Student: The target is an Imm1 family immunity protein from Prauserella: MVALDAWYDHDGPTRVTTAAELDAVLDTVAAMSGPTLVAFNAADDPASAGLLNVGLDAERGVGVVHHAGRGRGYFSLGEASNVDTMLYYYMGSDTEFPPQSEIPVADVRRAAHEYFVNGALPASVIRWQRDERSTV

The starting antibody Fv is: VH: QVQLVQSGAEVKKPGASVKVSCKASGYRLRDYWIGWFRQAPGQGLEWIGDIHPLTRLRNYNEIFKGKATMTADTSTNTAYMELSSLRSEDTAVYYCSRGSIGGNRAYWGQGTLVTVSS VL: DIQMTQRPDSLSASVGDRVTMSCKSSQSLFSSRDGRNVLTWYQQKPGQPPKLLIYWASTRESGVPDRFSGSGSGTDFTFTISSLQPEDIATYYCQNTLYLPQTFGQGTKVEIK

How does it sit?

Tutor: Every structure and outcome here is a computed prediction, not a laboratory measurement. Antibody residues carry HC or LC for heavy or light chain, numbered sequentially along each. CDR-H2 lies across the target's strands, with hydrogen bonds to target N53 and the backbone of G69, D94 and E96. HC W33 bonds to target Y90's backbone, while CDR-H3 and the light chain add packing.

Student: HC L57 rests against target H66, T95 and F97, and HC I101 against target H10. What does HC L57W with HC I101L do to binding?

Tutor: It greatly weakens predicted binding, leaving no reliable pose. Tryptophan may be too bulky here, but either mutation could be responsible.

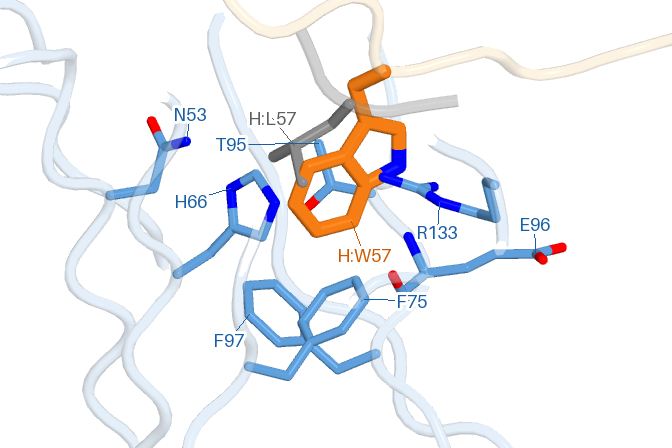
HC L57W near target H66, T95 and F97, with the old side chain gray, the new one orange and target residues blue. Each close-up shows one of several predicted models, with close polar atoms joined by dashes; only those that persist from model to model count as bonds in the text.

Student: HC T55 touches target N53 and Y90, and its backbone bonds to N53. Is HC T55V favourable?

Tutor: It is predicted to be unfavourable. Valine keeps the bond and target Y90, but packs against target A39 instead of N53. Since the shapes are similar, threonine's hydroxyl probably suits that polar neighbour better.

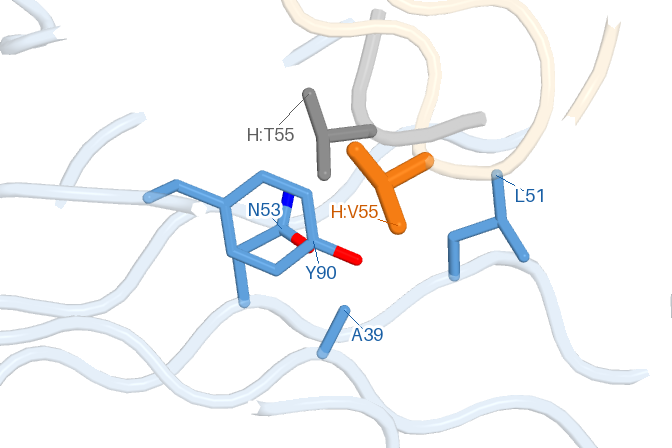
HC T55V with target A39, N53 and Y90.

Student: HC G102 grazes target G92, and LC R33 lies against target Y89. Is HC G102L with LC R33M a stronger or weaker binder?

Tutor: A far weaker one in the prediction, with no dependable placement. Crowding at the glycine site or losing arginine's charge could each explain it.

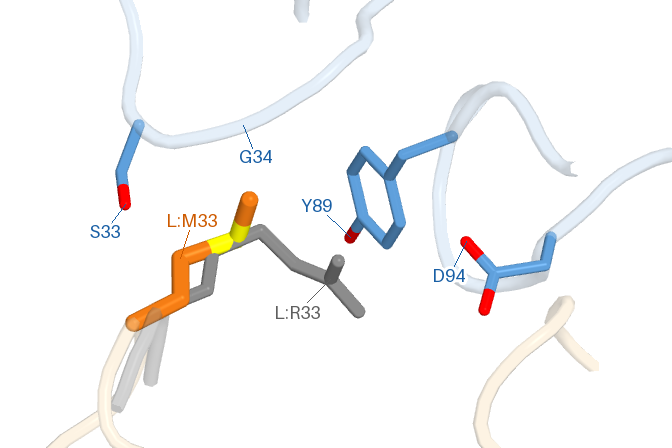
LC R33M overlaid on the template's pose, near target S33, Y89 and D94.

Student: Does HC T55G with HC L57N gain or lose affinity? These replace side chains touching target N53 and Y90, and target H66, T95 and F97, respectively.

Tutor: It loses much of its predicted affinity, and its pose is uncertain. Together, the mutations probably strip too much packing surface from CDR-H2.

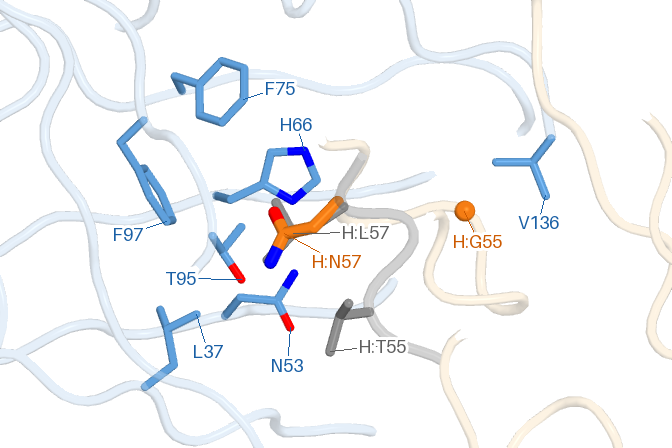
HC T55G and HC L57N overlaid on the template's pose, near target N53, H66 and F97.

Student: HC G99 has no consistent target contact. Which way would HC G99K move binding?

Tutor: Upward, as modelled. Lysine reaches target S93, so its length probably bridges a gap that glycine leaves open. This mutant becomes the template.

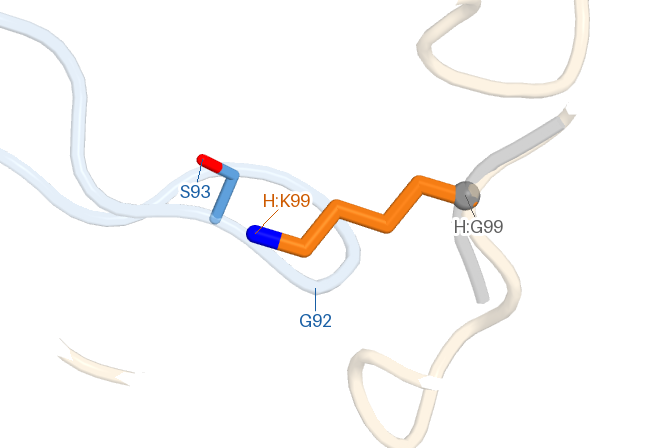
HC G99K with target G92 and S93.

Student: HC L57 now touches target N53, H66, T95 and F97. Is HC L57M worth synthesizing for tighter binding?

Tutor: No, it is expected to bind worse. Methionine trades target N53 for F75, and HC R58 loses a hydrogen bond to target T135's backbone. Compact, branched leucine may fit better than a longer, flexible chain.

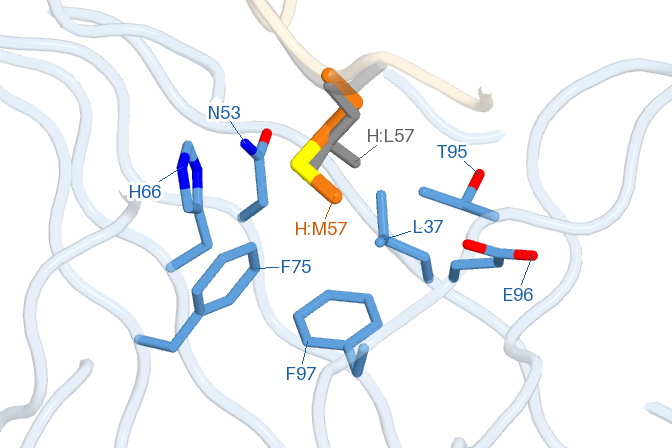
HC L57M with target N53, H66, F75 and F97.

Student: In this template, LC R33 bonds to the backbone of target S33 and P35, besides touching Y89. What does LC R33L do?

Tutor: It sharply weakens modelled binding, and no trustworthy pose emerges. Leucine's side chain cannot donate those hydrogen bonds, which is the likely cost.

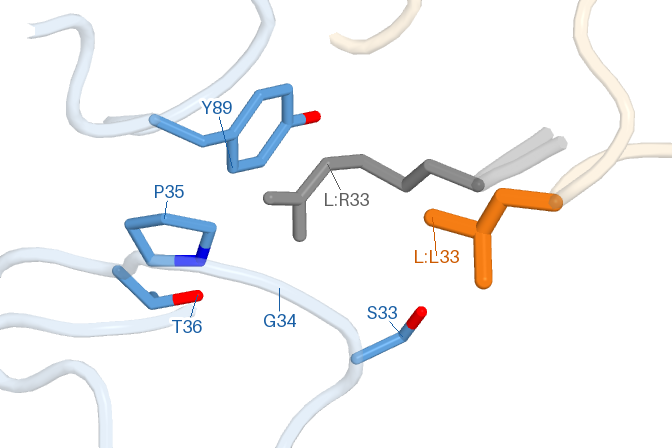
LC R33L overlaid on the template's pose, near target S33, P35 and Y89.

Student: Is LC R33V, replacing the same contacts, favourable or unfavourable?

Tutor: Strongly unfavourable in the prediction, again without a settled pose. Valine also lacks arginine's reach and polar tip, suggesting that hydrophobic packing alone is insufficient.

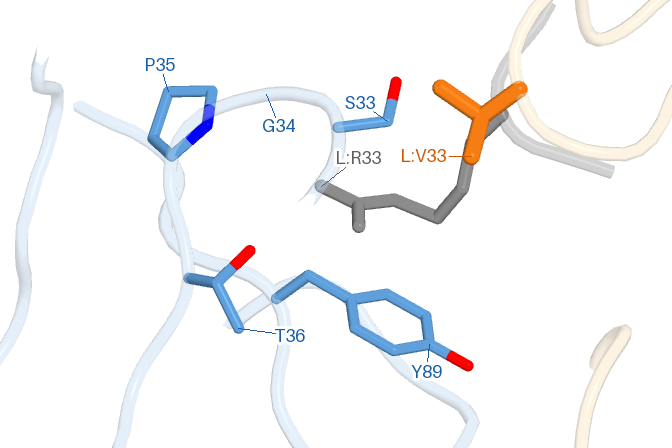
LC R33V overlaid on the template's pose, near target S33, P35 and Y89.

Student: LC R33D changes that arginine again, together with HC I101N at the contact with target H10. Stronger or weaker?

Tutor: A much weaker predicted binder. HC N101 keeps touching target H10 and adds a hydrogen bond to it, but LC D33 only brushes target S33. Losing arginine plausibly hurts, as in the single mutants; the asparagine's own effect is unresolved.

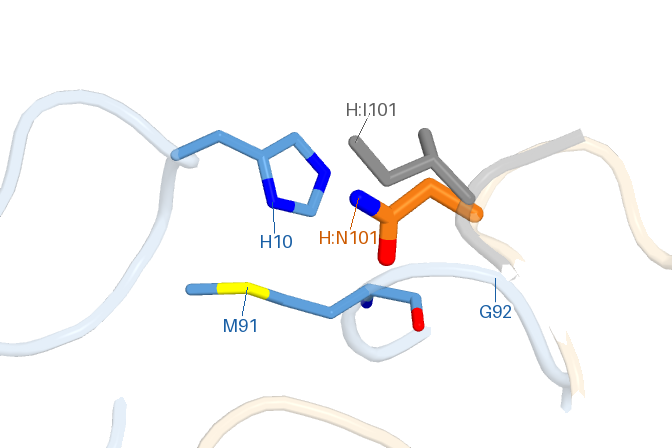
HC I101N with target H10, M91 and G92.

Student: LC L100 touches target E96. Does LC L100F gain or lose affinity?

Tutor: It gains predicted affinity and becomes the template. Phenylalanine keeps target E96 and adds L87 and D94, so the broader ring probably covers this patch better. HC K99 also gains a hydrogen bond to target S93.

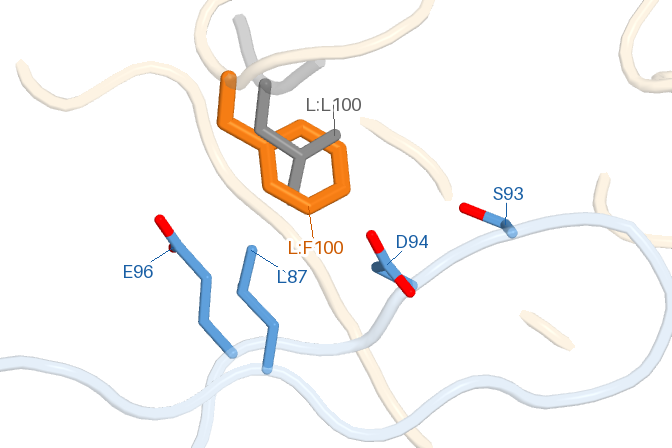
LC L100F with target L87, D94 and E96.

Student: HC R30 leans on target W7. Where does HC R30A move binding?

Tutor: Computed binding stays about level. Alanine makes no lasting contact, suggesting that this packing contributes little. The template keeps arginine.

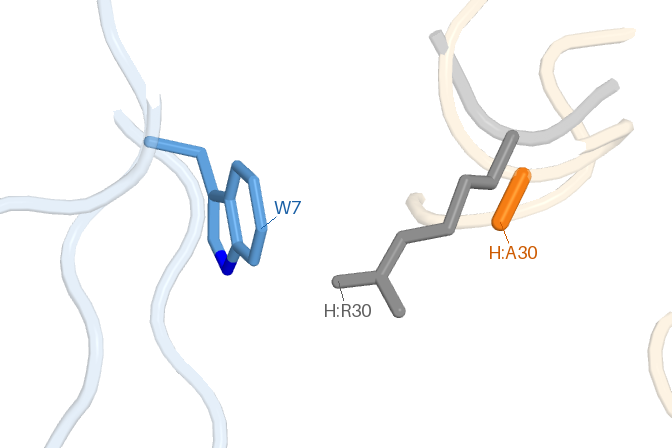
HC R30A with target W7.

Student: HC Y32 sits against target H10. Is HC Y32L worth making?

Tutor: No, it is predicted to bind worse. Leucine scarcely reaches target H10, and CDR-H3 loses packing against target S93 and M91. The aromatic ring may both cover the histidine and support the neighbouring loop.

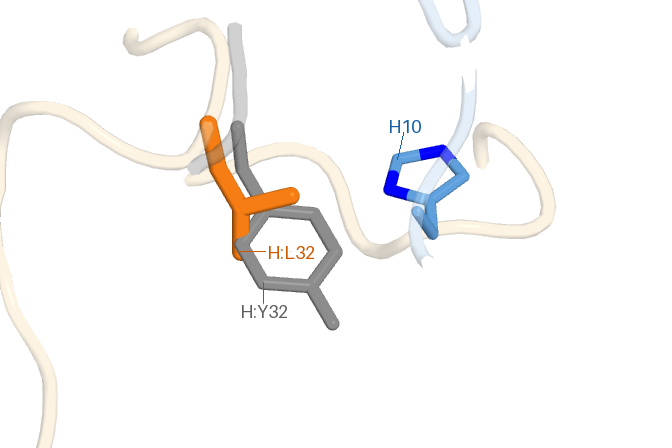
HC Y32L with target H10.

Student: Back at HC T55, beside target N53 and Y90, what does HC T55Q do?

Tutor: It weakens predicted binding greatly. Like valine, glutamine keeps the backbone bond but shifts its packing from target N53 to A39. HC L57 also loses target H66, so the longer side chain may displace the loop.

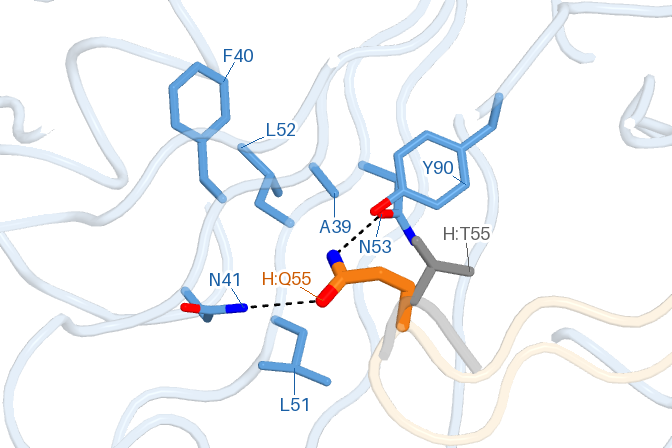
HC T55Q with target A39, N53 and Y90.

Student: HC L54 touches target W7, while LC Y99 has no stable contact. Is HC L54F with LC Y99H favourable?

Tutor: Favourable, as predicted, and both enter the template. HC F54 spans target W7, A39, N41 and L51, whereas LC H99 still lacks a steady partner. The ring's wider packing is a plausible reason, though neither mutation is tested alone.

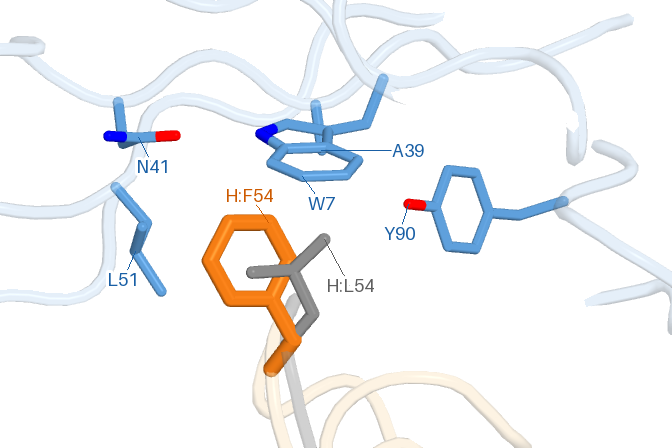
HC L54F with target W7, A39, N41 and L51.

Student: Which design is best overall?

Tutor: The one carrying HC L54F, HC G99K, LC Y99H and LC L100F. It has a confidently modelled interface and is predicted to bind far better than the start: VH: QVQLVQSGAEVKKPGASVKVSCKASGYRLRDYWIGWFRQAPGQGLEWIGDIHPFTRLRNYNEIFKGKATMTADTSTNTAYMELSSLRSEDTAVYYCSRKSIGGNRAYWGQGTLVTVSS VL: DIQMTQRPDSLSASVGDRVTMSCKSSQSLFSSRDGRNVLTWYQQKPGQPPKLLIYWASTRESGVPDRFSGSGSGTDFTFTISSLQPEDIATYYCQNTLHFPQTFGQGTKVEIK

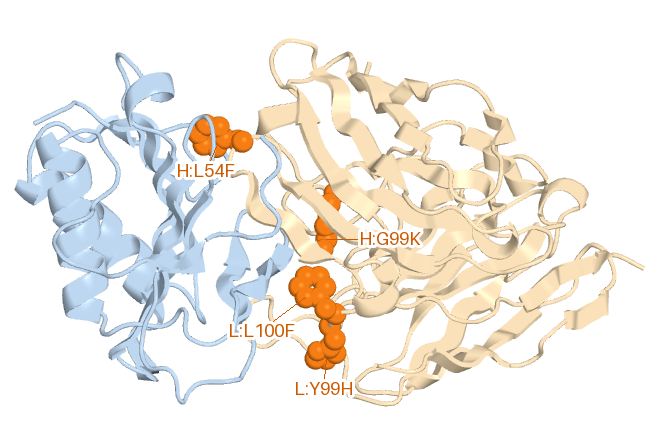
The final complex, with the target pale blue, the binder pale orange and the mutated side chains as orange spheres.

Student: What does this target want from a binder?

Tutor: The predictions favour keeping CDR-H2 closely fitted to the strands, with small, polar threonine at HC 55 and branched leucine at HC 57. They also favour tyrosine at HC 32 beside target H10, and arginine at LC 33 beside target Y89. HC W33 and HC N59 bond to the target's backbone, though alternatives are untested.

Predicted gains accompany added reach: lysine at HC 99 toward target S93, phenylalanine at LC 100 over target L87, D94 and E96, and, less certainly, phenylalanine at HC 54 beside target W7. Avoid hydrophobic or acidic replacements for LC R33, removing the ring at HC 32, and longer side chains at HC 55 or HC 57.